# Editing a nanobody against a YjgF-like protein

The target is a YjgF-like protein from leotiomyceta: MSYSGRQVFNPESLPSLHPSYSHISSTPLQPTSKLITIAGQVALDAATNTIPSSFGDQVELALANVKTCLDAAGAKITDIINVRQYIVNITEHDYATRVALYGKFMDGHKPPNTLVGVQGLAKKEFLFEIEVMAVLSS

The starting nanobody, numbered sequentially along its chain: QVKLEESGGGLVQAGGSLRLSCAASGSTSSIFIMGWFRQAPGKEREFVADIDLEFDLTYYADSVKGRFTIYRDNYKNTVYLQMNSLKPEDTAVYYCNAVTEDDFPIYWGQGTQVTVSS

Structure prediction before any mutation:
């Protein structure tokens, strides 16, 4: 996108460890730019107050909740500059499905991402939490 | 496109061992995850194991931890599932899958039957 000047890239000497992310996101700021921070999203269905039991369904719902927050802030997926993913029992879950769901959600956008295994989230039923930051240049 | 072919299924007695193989062909340079799911009659397909091909990071369903090992051949686009201490509950069709870099599609094999008799 030429209007933002945002660049997502790796140093030549330090390629990314996975095709799903890059090491660096660089975004020029204008006086009208807005930094958007979104609280970590978990797989809570706000309409039914329920949490899906399967890991894949939790990932999908948490991503949908991120989209809801982005929409409310007027931000697009391509405005995301940083991602953090938190997973309980990270070595026990369907890795391929999480990567595929995340990749489809990001639609070719590959901002920096931190993936961390954690001992627990706010409720024992939560397996996945995702936190994003974005910049609106307009 | 990626094509996956499973082999190594069969009939085995409880407590026995079996090794499944999955060979990838086609546009294989873009594959970065391979893994295994299984589906027993009347049940939903469930995760078994997968492996990140860059770092050999492995992930296992709780039901198979300590009994199953996923690994790959560094010179071939092939992953293996070593299944030890097999139980009748492990009876299922085992499917290989792979994820590629281009929008992270998941490719599936045709499956191989594993039957564990008591």
């Amino acid at each position: 996108m030429s209007y933002s000047g945002r660049q997502v890239f790796n140093p030549e000497s330090l390629p990314s460890l996975h095709p799903s992310y890059s090491h660096i996101s660089s975004t020029p700021l204008q006086p009208t730019s807005k930094l958007i921070t979104i609280a970590g999203q978990v797989a809570l269905d706000a309409a039914t107050n329920t949490i899906p039991s399967s890991f894949g369904d939790q990932v999908e719902l948490a991503l949908a909740n991120v989209k809801t927050c982005l929409d409310a802030a007027g931000a697009k997926i391509t405005d995301i500059i940083n991602v953090r993913q938190y997973i309980v029992n990270i070595t026990e879950h369907d890795y391929a499905t999480r990567v595929a769901l995340y990749g489809k959600f990001m639609d070719g956008h590959k901002p920096p991402n931190t993936l961390v295994g954690v001992q627990g989230l706010a409720k024992k039923e939560f397996l996945f939490e995702i936190e994003v930051m974005a910049v609106l240049s307009s | 496109q990626v094509k996956l072919e499973e082999s190594g299924g069969g009939l085995v007695q409880a407590g026995g061992s079996l090794r499944l193989s999955c060979a990838a062909s086609g546009s294989t340079s873009s594959i970065f995850i391979m893994g295994w799911f299984r589906q027993a009659p009347g049940k939903e397909r469930e995760f078994v194991a997968d492996i990140d091909l860059e770092f050999d990071l492995t992930y296992y369903a709780d039901s198979v931890k300590g009994r199953f090992t996923i690994y790959r051949d560094n010179y071939k686009n092939t992953v293996y599932l070593q299944m030890n201490s097999l139980k009748p509950e492990d009876t299922a069709v085992y499917y290989c899958n792979a994820v590629t870099e281009d929008d992270f599609p998941i490719y599936w094999g045709q499956g191989t039957q594993v039957t564990v008799s008591s």

All structures and binding changes described here are computed predictions, not laboratory measurements.

## 1. F104W

What F104W does, basically, is reduce predicted binding, so the starting design remains the reference. F104, in the binder's CDR3 loop, lies against target P19 and S20 on a loop and V99, A100 and G103 on a helix. Tryptophan keeps these neighbours, reaches target K104 and hydrogen-bonds to the backbone of G103. A close approach between two acids, binder D103 and target D107, also disappears. All of this looks favorable, so the contacts do not explain the decline.

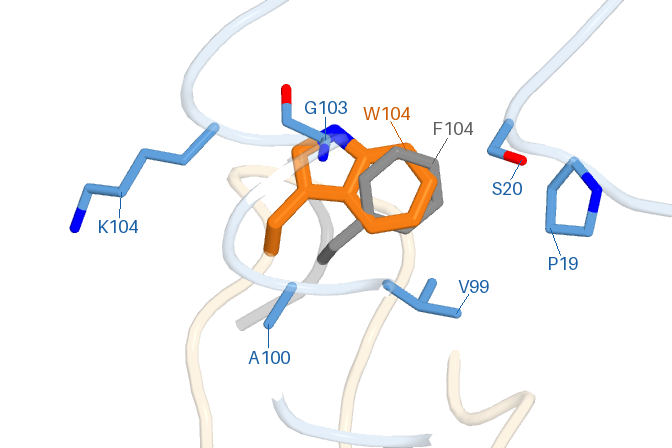
F104W beside target P19, S20, V99, A100, G103 and K104, with the old side chain gray, the new one orange and target residues blue. Here and below, any dashes link polar atoms that lie close in one sampled model; the text counts only contacts that most of the models share.

## 2. F32I+F55K

Predicted affinity following F32I+F55K turns out far lower, and the reference stays. Beforehand, F32 in CDR1 rests on target P19 and V99, and F55 in CDR2 on target L17. The variant cannot be placed reliably on the target, so its contacts are unknown. Shrinking one ring and replacing the other with a charge plausibly costs hydrophobic packing, though the two effects cannot be separated.

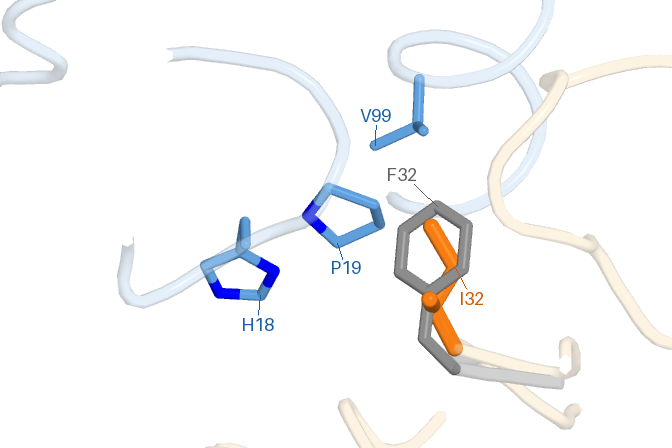
F32I near target H18, P19 and V99, with the variant laid onto the reference's pose.

## 3. D103T

A change is made to the binder: D103T. The predicted outcome for binding is essentially no change, and the edit is not kept. In CDR3, D103 sits near the similarly negative target D107. Neutral threonine removes that pairing and only grazes target A100, G103 and K104. The apparent repulsion therefore seems to cost little.

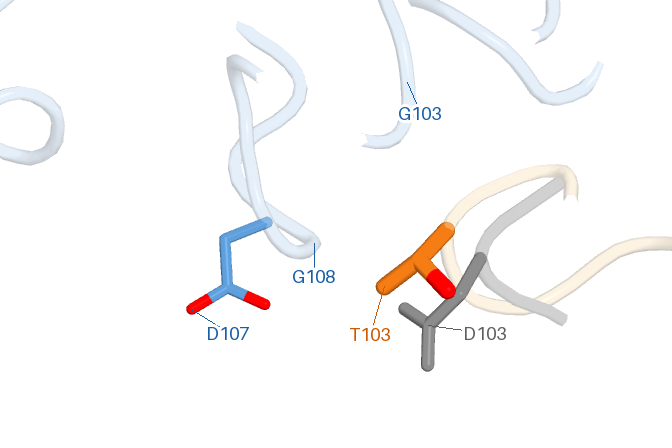
D103T with target G103, D107 and G108.

## 4. I33V+F55L+I106L

Note that I33V+F55L+I106L is expected to strengthen the complex with the target, and this variant becomes the reference. In CDR1, V33 keeps isoleucine's contacts with target Y95 and A96 but no longer reaches target V99, which the binder's own V99 now meets. In CDR2, L55 just brushes target L17 and H18, where phenylalanine leaned on L17. In CDR3, L106 trades packing against target A100 for light contact with A96, T97 and A100.

All three side chains stay hydrophobic, and trimming or reshaping them may let their neighbours settle closer. This variant alone cannot assign the credit.

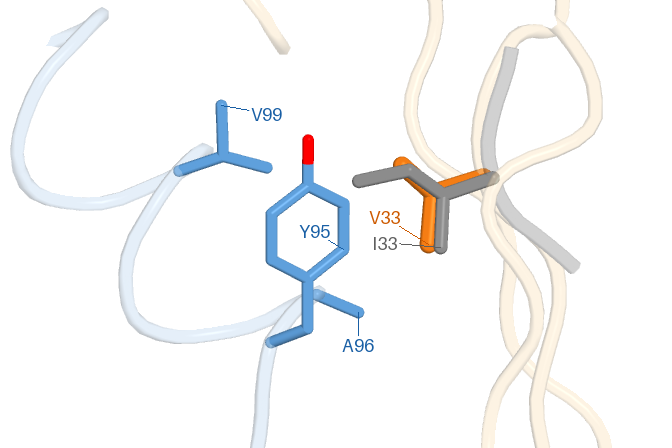
I33V with target Y95, A96 and V99.

## 5. D50I+D52A+V99I

What D50I+D52A+V99I does is sharply reduce predicted binding, so the reference stands. There, D50 in CDR2 hydrogen-bonds to the backbone of target Y95 and A96, and nearby D52 to target H18 and Y95. Binder V99, in CDR3, sits against target A96, V99 and A100.

No dependable arrangement emerges for the variant. Isoleucine and alanine side chains cannot make hydrogen bonds, which is a likely cause, although extra bulk at binder position 99 could contribute.

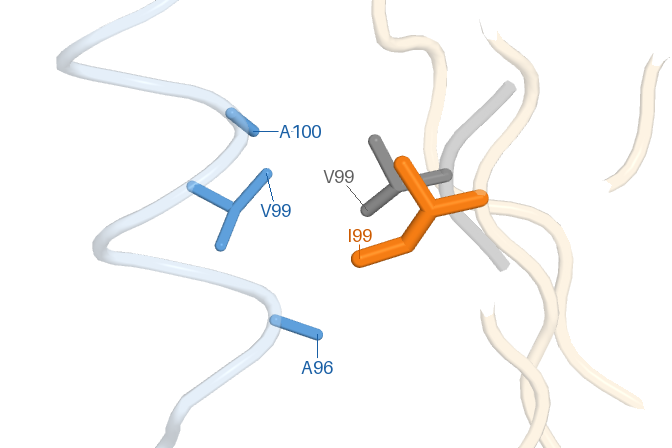
The binder's V99I with target A96, V99 and A100.

## 6. F32Q+V33A

Modelled affinity following F32Q+V33A turns out much lower, and both CDR1 edits are dropped. Binder F32 spans target H18, P19 and V99, linking the loop to the helix, whereas polar glutamine retains only P19. Binder A33 still meets target Y95 and A96, but binder F104 loses target P19 and S20. The pattern suggests a loosened hold on the target's loop, though the smaller alanine may share the blame.

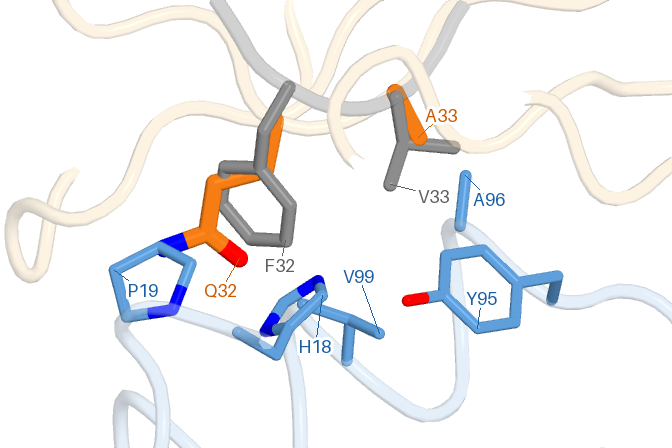
F32Q+V33A with target H18, P19, Y95, A96 and V99.

## 7. F32G+F104L

Two changes are made to the binder: F32G+F104L. The computed outcome for binding is a steep decline, and neither is kept. In the reference, both phenylalanines touch target P19 and V99, with F32 also covering target H18 and F104 target S20 and G103. The variant's position on the target is too uncertain to read. Glycine has no side chain and leucine lacks a broad, flat face, so this shared surface probably loses much of its cover.

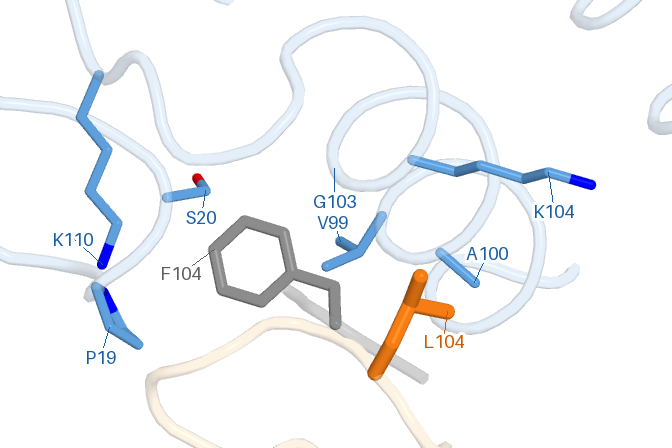
F104L with target residues including P19, S20, V99 and G103.

## 8. Y59W+F104P

Y59W+F104P is expected to weaken the complex greatly, leaving the reference in place. In CDR2, W59 keeps tyrosine's contacts with target T91 and Y95 and adds a hydrogen bond to the backbone of target I90. Proline at binder position 104, however, holds none of phenylalanine's contacts with target P19, S20, V99 and G103.

Elsewhere, binder D50 gains packing against target A96 and binder P105 against target A100, while the two V99 residues separate. The lost ring and a stiffened CDR3 plausibly outweigh the gains, but the effect of Y59W alone is unknown.

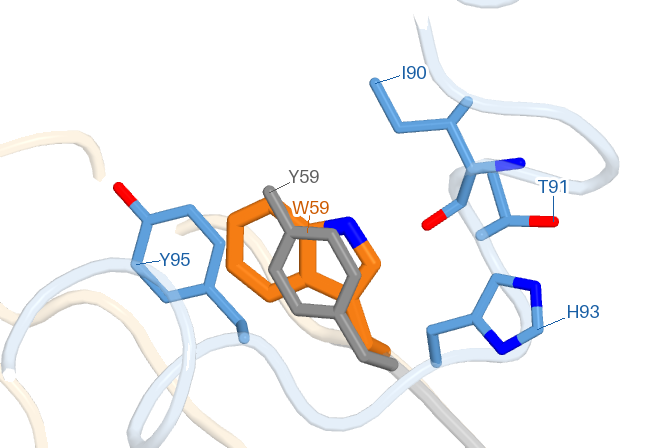
Y59W with target I90, T91, H93 and Y95.

## 9. D50Y

What D50Y does, basically, is cut predicted binding severely, and it is discarded. Binder D50 lies close to target D94, so removing its charge might look attractive. Yet it also hydrogen-bonds to the backbone of target Y95 and A96, at the start of a helix, where exposed amide groups typically suit a small, negative acceptor. With tyrosine, no convincing bound structure is found. The ring probably cannot reproduce those bonds and may not fit the space.

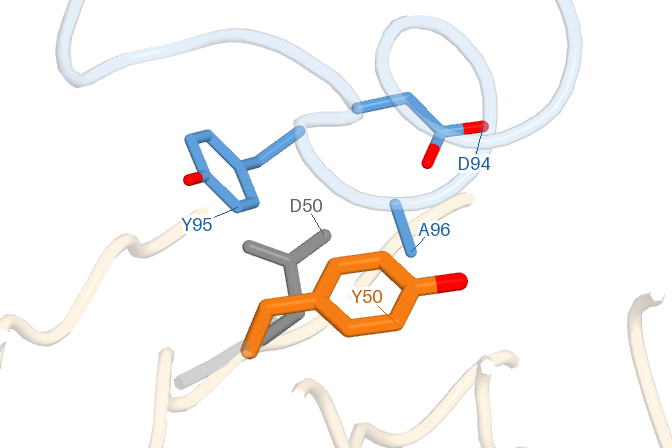
D50Y with target D94, Y95 and A96.

## 10. D52S+F104L+L106Y

Predicted affinity following D52S+F104L+L106Y turns out far lower, so the reference is retained. The variant has no trustworthy placement, leaving only the old contacts to reason from. Serine may be too short for the bonds that binder D52 makes to target H18 and Y95. Leucine again removes the ring between the target's loop and helix, and tyrosine adds bulk where binder L106 skims target A96, T97 and A100. Any of these could contribute.

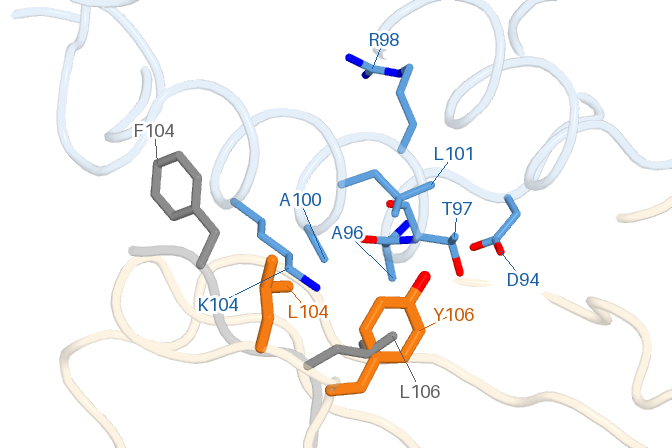
F104L+L106Y near target A96, T97, A100 and K104, with the variant laid onto the reference's pose.

## 11. V33I+N97Y+F104Y

Three changes are made to the binder: V33I+N97Y+F104Y. The predicted outcome for binding is a large decline, and none is carried forward. Binder I33 regains target V99 as binder V99 loses it. In CDR3, N97 hardly reaches target A96, while Y97 rests on it and hydrogen-bonds to target D94. Binder Y104 gives up target P19, S20, V99 and G103 for A100 alone. The added bulk may displace CDR3, at a cost that the new hydrogen bond does not repay.

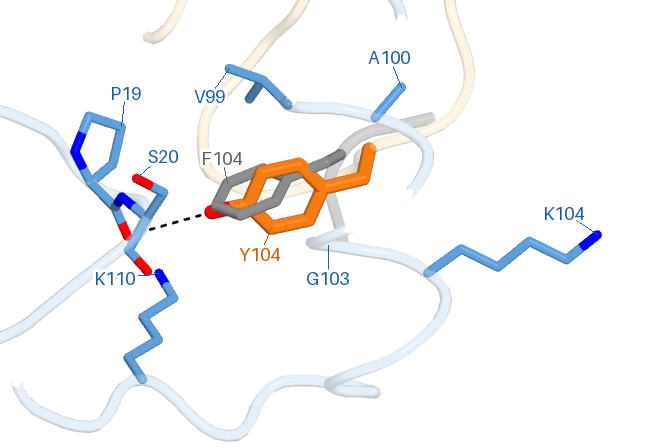
F104Y with target residues including P19, S20, V99, A100 and G103.

## 12. P105E

Note that P105E is expected to strengthen the complex, and it joins the reference. Proline at this CDR3 position has no lasting contact with the target, whereas glutamate forms a salt bridge with target K104. Binder F104 loses target P19, and binder D103 is no longer close to target D107. Since removing that acid pair did little in variant 3, the new salt bridge is the likelier explanation, perhaps helped by freeing the backbone from proline's constraint.

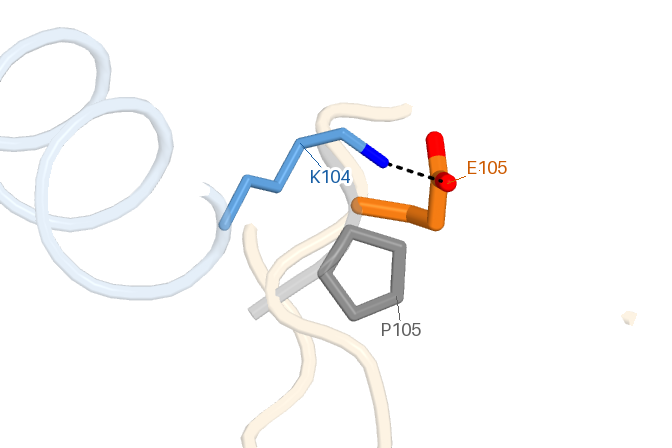
P105E with target K104.

## 13. E54I+F104W

What E54I+F104W does is boost predicted binding, making this variant the reference. In CDR2, E54 only grazes target L17 and P19, while isoleucine settles against P19, a better chemical match for that nonpolar ring. Binder W104 keeps target S20 and G103, gives up A100 and gains P19 and K104. Binder E105 now also lies against target K104.

F104W alone was unfavorable in variant 1. Either E54I outweighs a continuing penalty, or the intervening edits make tryptophan a better fit; these variants cannot tell which.

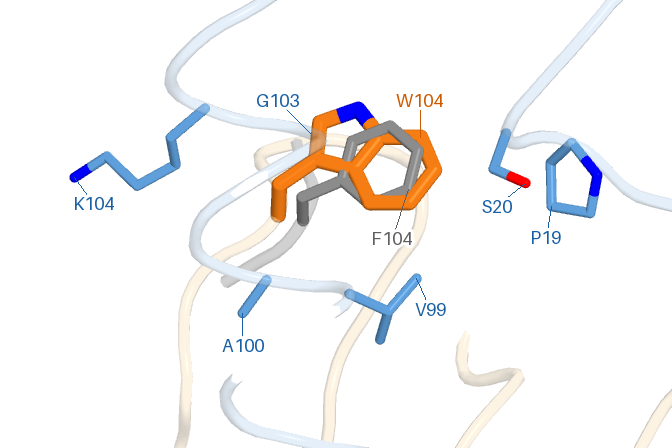
F104W with target P19, S20, V99, A100, G103 and K104.

## 14. S30N+D103T

Computed affinity following S30N+D103T turns out about the same, and the reference stays. Neither serine nor asparagine at CDR1 position 30 engages the target consistently. At binder position 103, aspartate and threonine both merely brush target K104. Binder L106 loses its packing against target A96 and T97 with no evident net cost. Both edited positions appear peripheral.

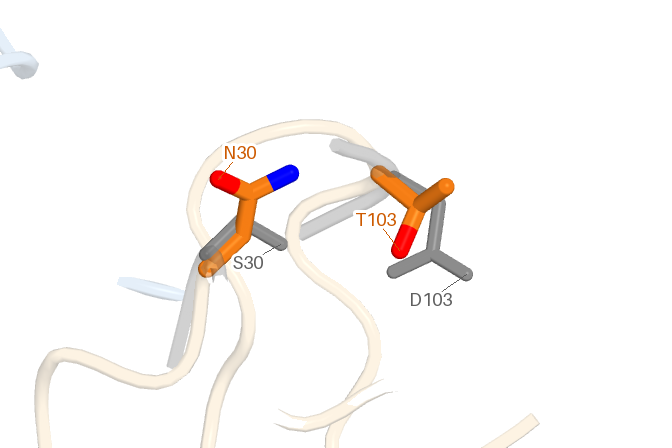
S30N+D103T, with no target residue close enough to be drawn.

## 15. V33I+D103T

The binder receives V33I+D103T. The predicted outcome for binding is a decline, so neither edit is kept. Binder T103, like aspartate, only skims target K104. Binder I33 adds target V99 to its contacts with Y95 and A96, but CDR3 loses packing: binder V99 against target V99, E105 against target K104, and L106 against target A96.

Because D103T made little difference in variants 3 and 14, V33I is the probable cause. As variants 4 and 11 also suggest, isoleucine's extra carbon may hold CDR3 away from the helix.

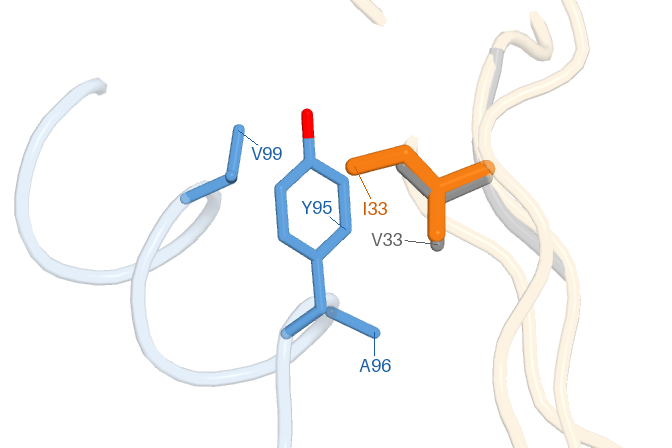
V33I with target Y95, A96 and V99.

## 16. T100D

T100D is expected to leave the strength of the complex roughly unchanged, and it is not adopted. Although this CDR3 position lies between two contacting residues, binder V99 and E101, neither threonine nor aspartate makes a persistent contact with the target. The new charge presumably has no target partner to attract or repel.

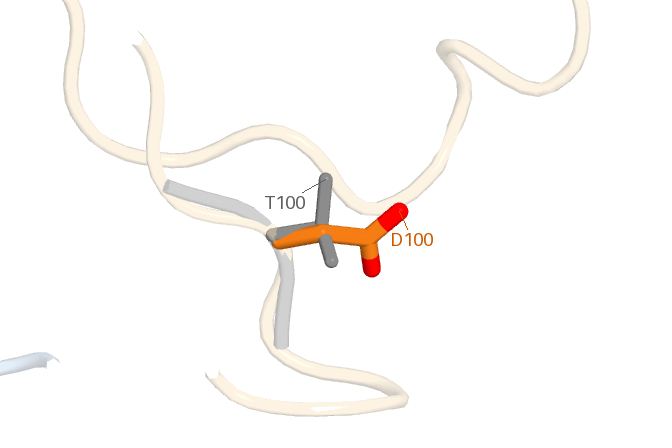
T100D, with no target residue near enough to be drawn.

## The final design and what the target wants

The best design is variant 13, which carries I33V+E54I+F55L+F104W+P105E+I106L: QVKLEESGGGLVQAGGSLRLSCAASGSTSSIFVMGWFRQAPGKEREFVADIDLILDLTYYADSVKGRFTIYRDNYKNTVYLQMNSLKPEDTAVYYCNAVTEDDWELYWGQGTQVTVSS

It is predicted to bind far better than the starting nanobody, although confidence in its modelled interface is only moderate.

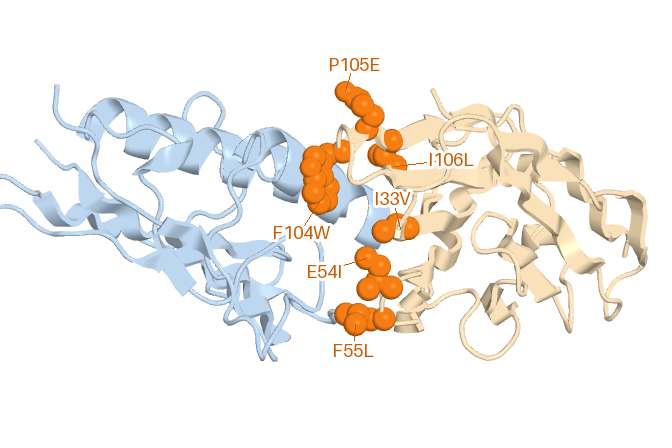
The whole final complex, with the target pale blue, the binder pale orange and side chains that differ from the start as orange spheres.

The predictions favor a binder that holds both the target's L17–S20 loop and its helix from Y95 to K104. At the polar centre, they favor short, acidic hydrogen-bonding side chains: binder D50 for the backbone of target Y95 and A96, and D52 for target H18 and Y95. Only D50 is tested alone. Binder F37, F47, Y59, Y60 and K65 cover the target stretch from T91 to Y95, but their individual preferences remain open.

Around this centre, the predictions favor well-fitted hydrophobic side chains. These include phenylalanine at binder position 32 and an aromatic ring at 104, either phenylalanine or, in the final combination, tryptophan. Valine appears better than isoleucine at binder position 33, probably because it lets binder V99 sit closer to the helix. Binder I54, L55 and L106 belong to improved combinations, without individual proof. At the edge, glutamate at binder position 105 is favored opposite target K104.

The predictions argue against stripping the rings from binder positions 32 and 104, replacing the CDR2 aspartates at 50 and 52, or crowding the helix. The edits tried at binder positions 30, 100 and 103 offer little. An added contact or a removed charge clash is not enough by itself: each edit must also be judged by what its neighbours lose.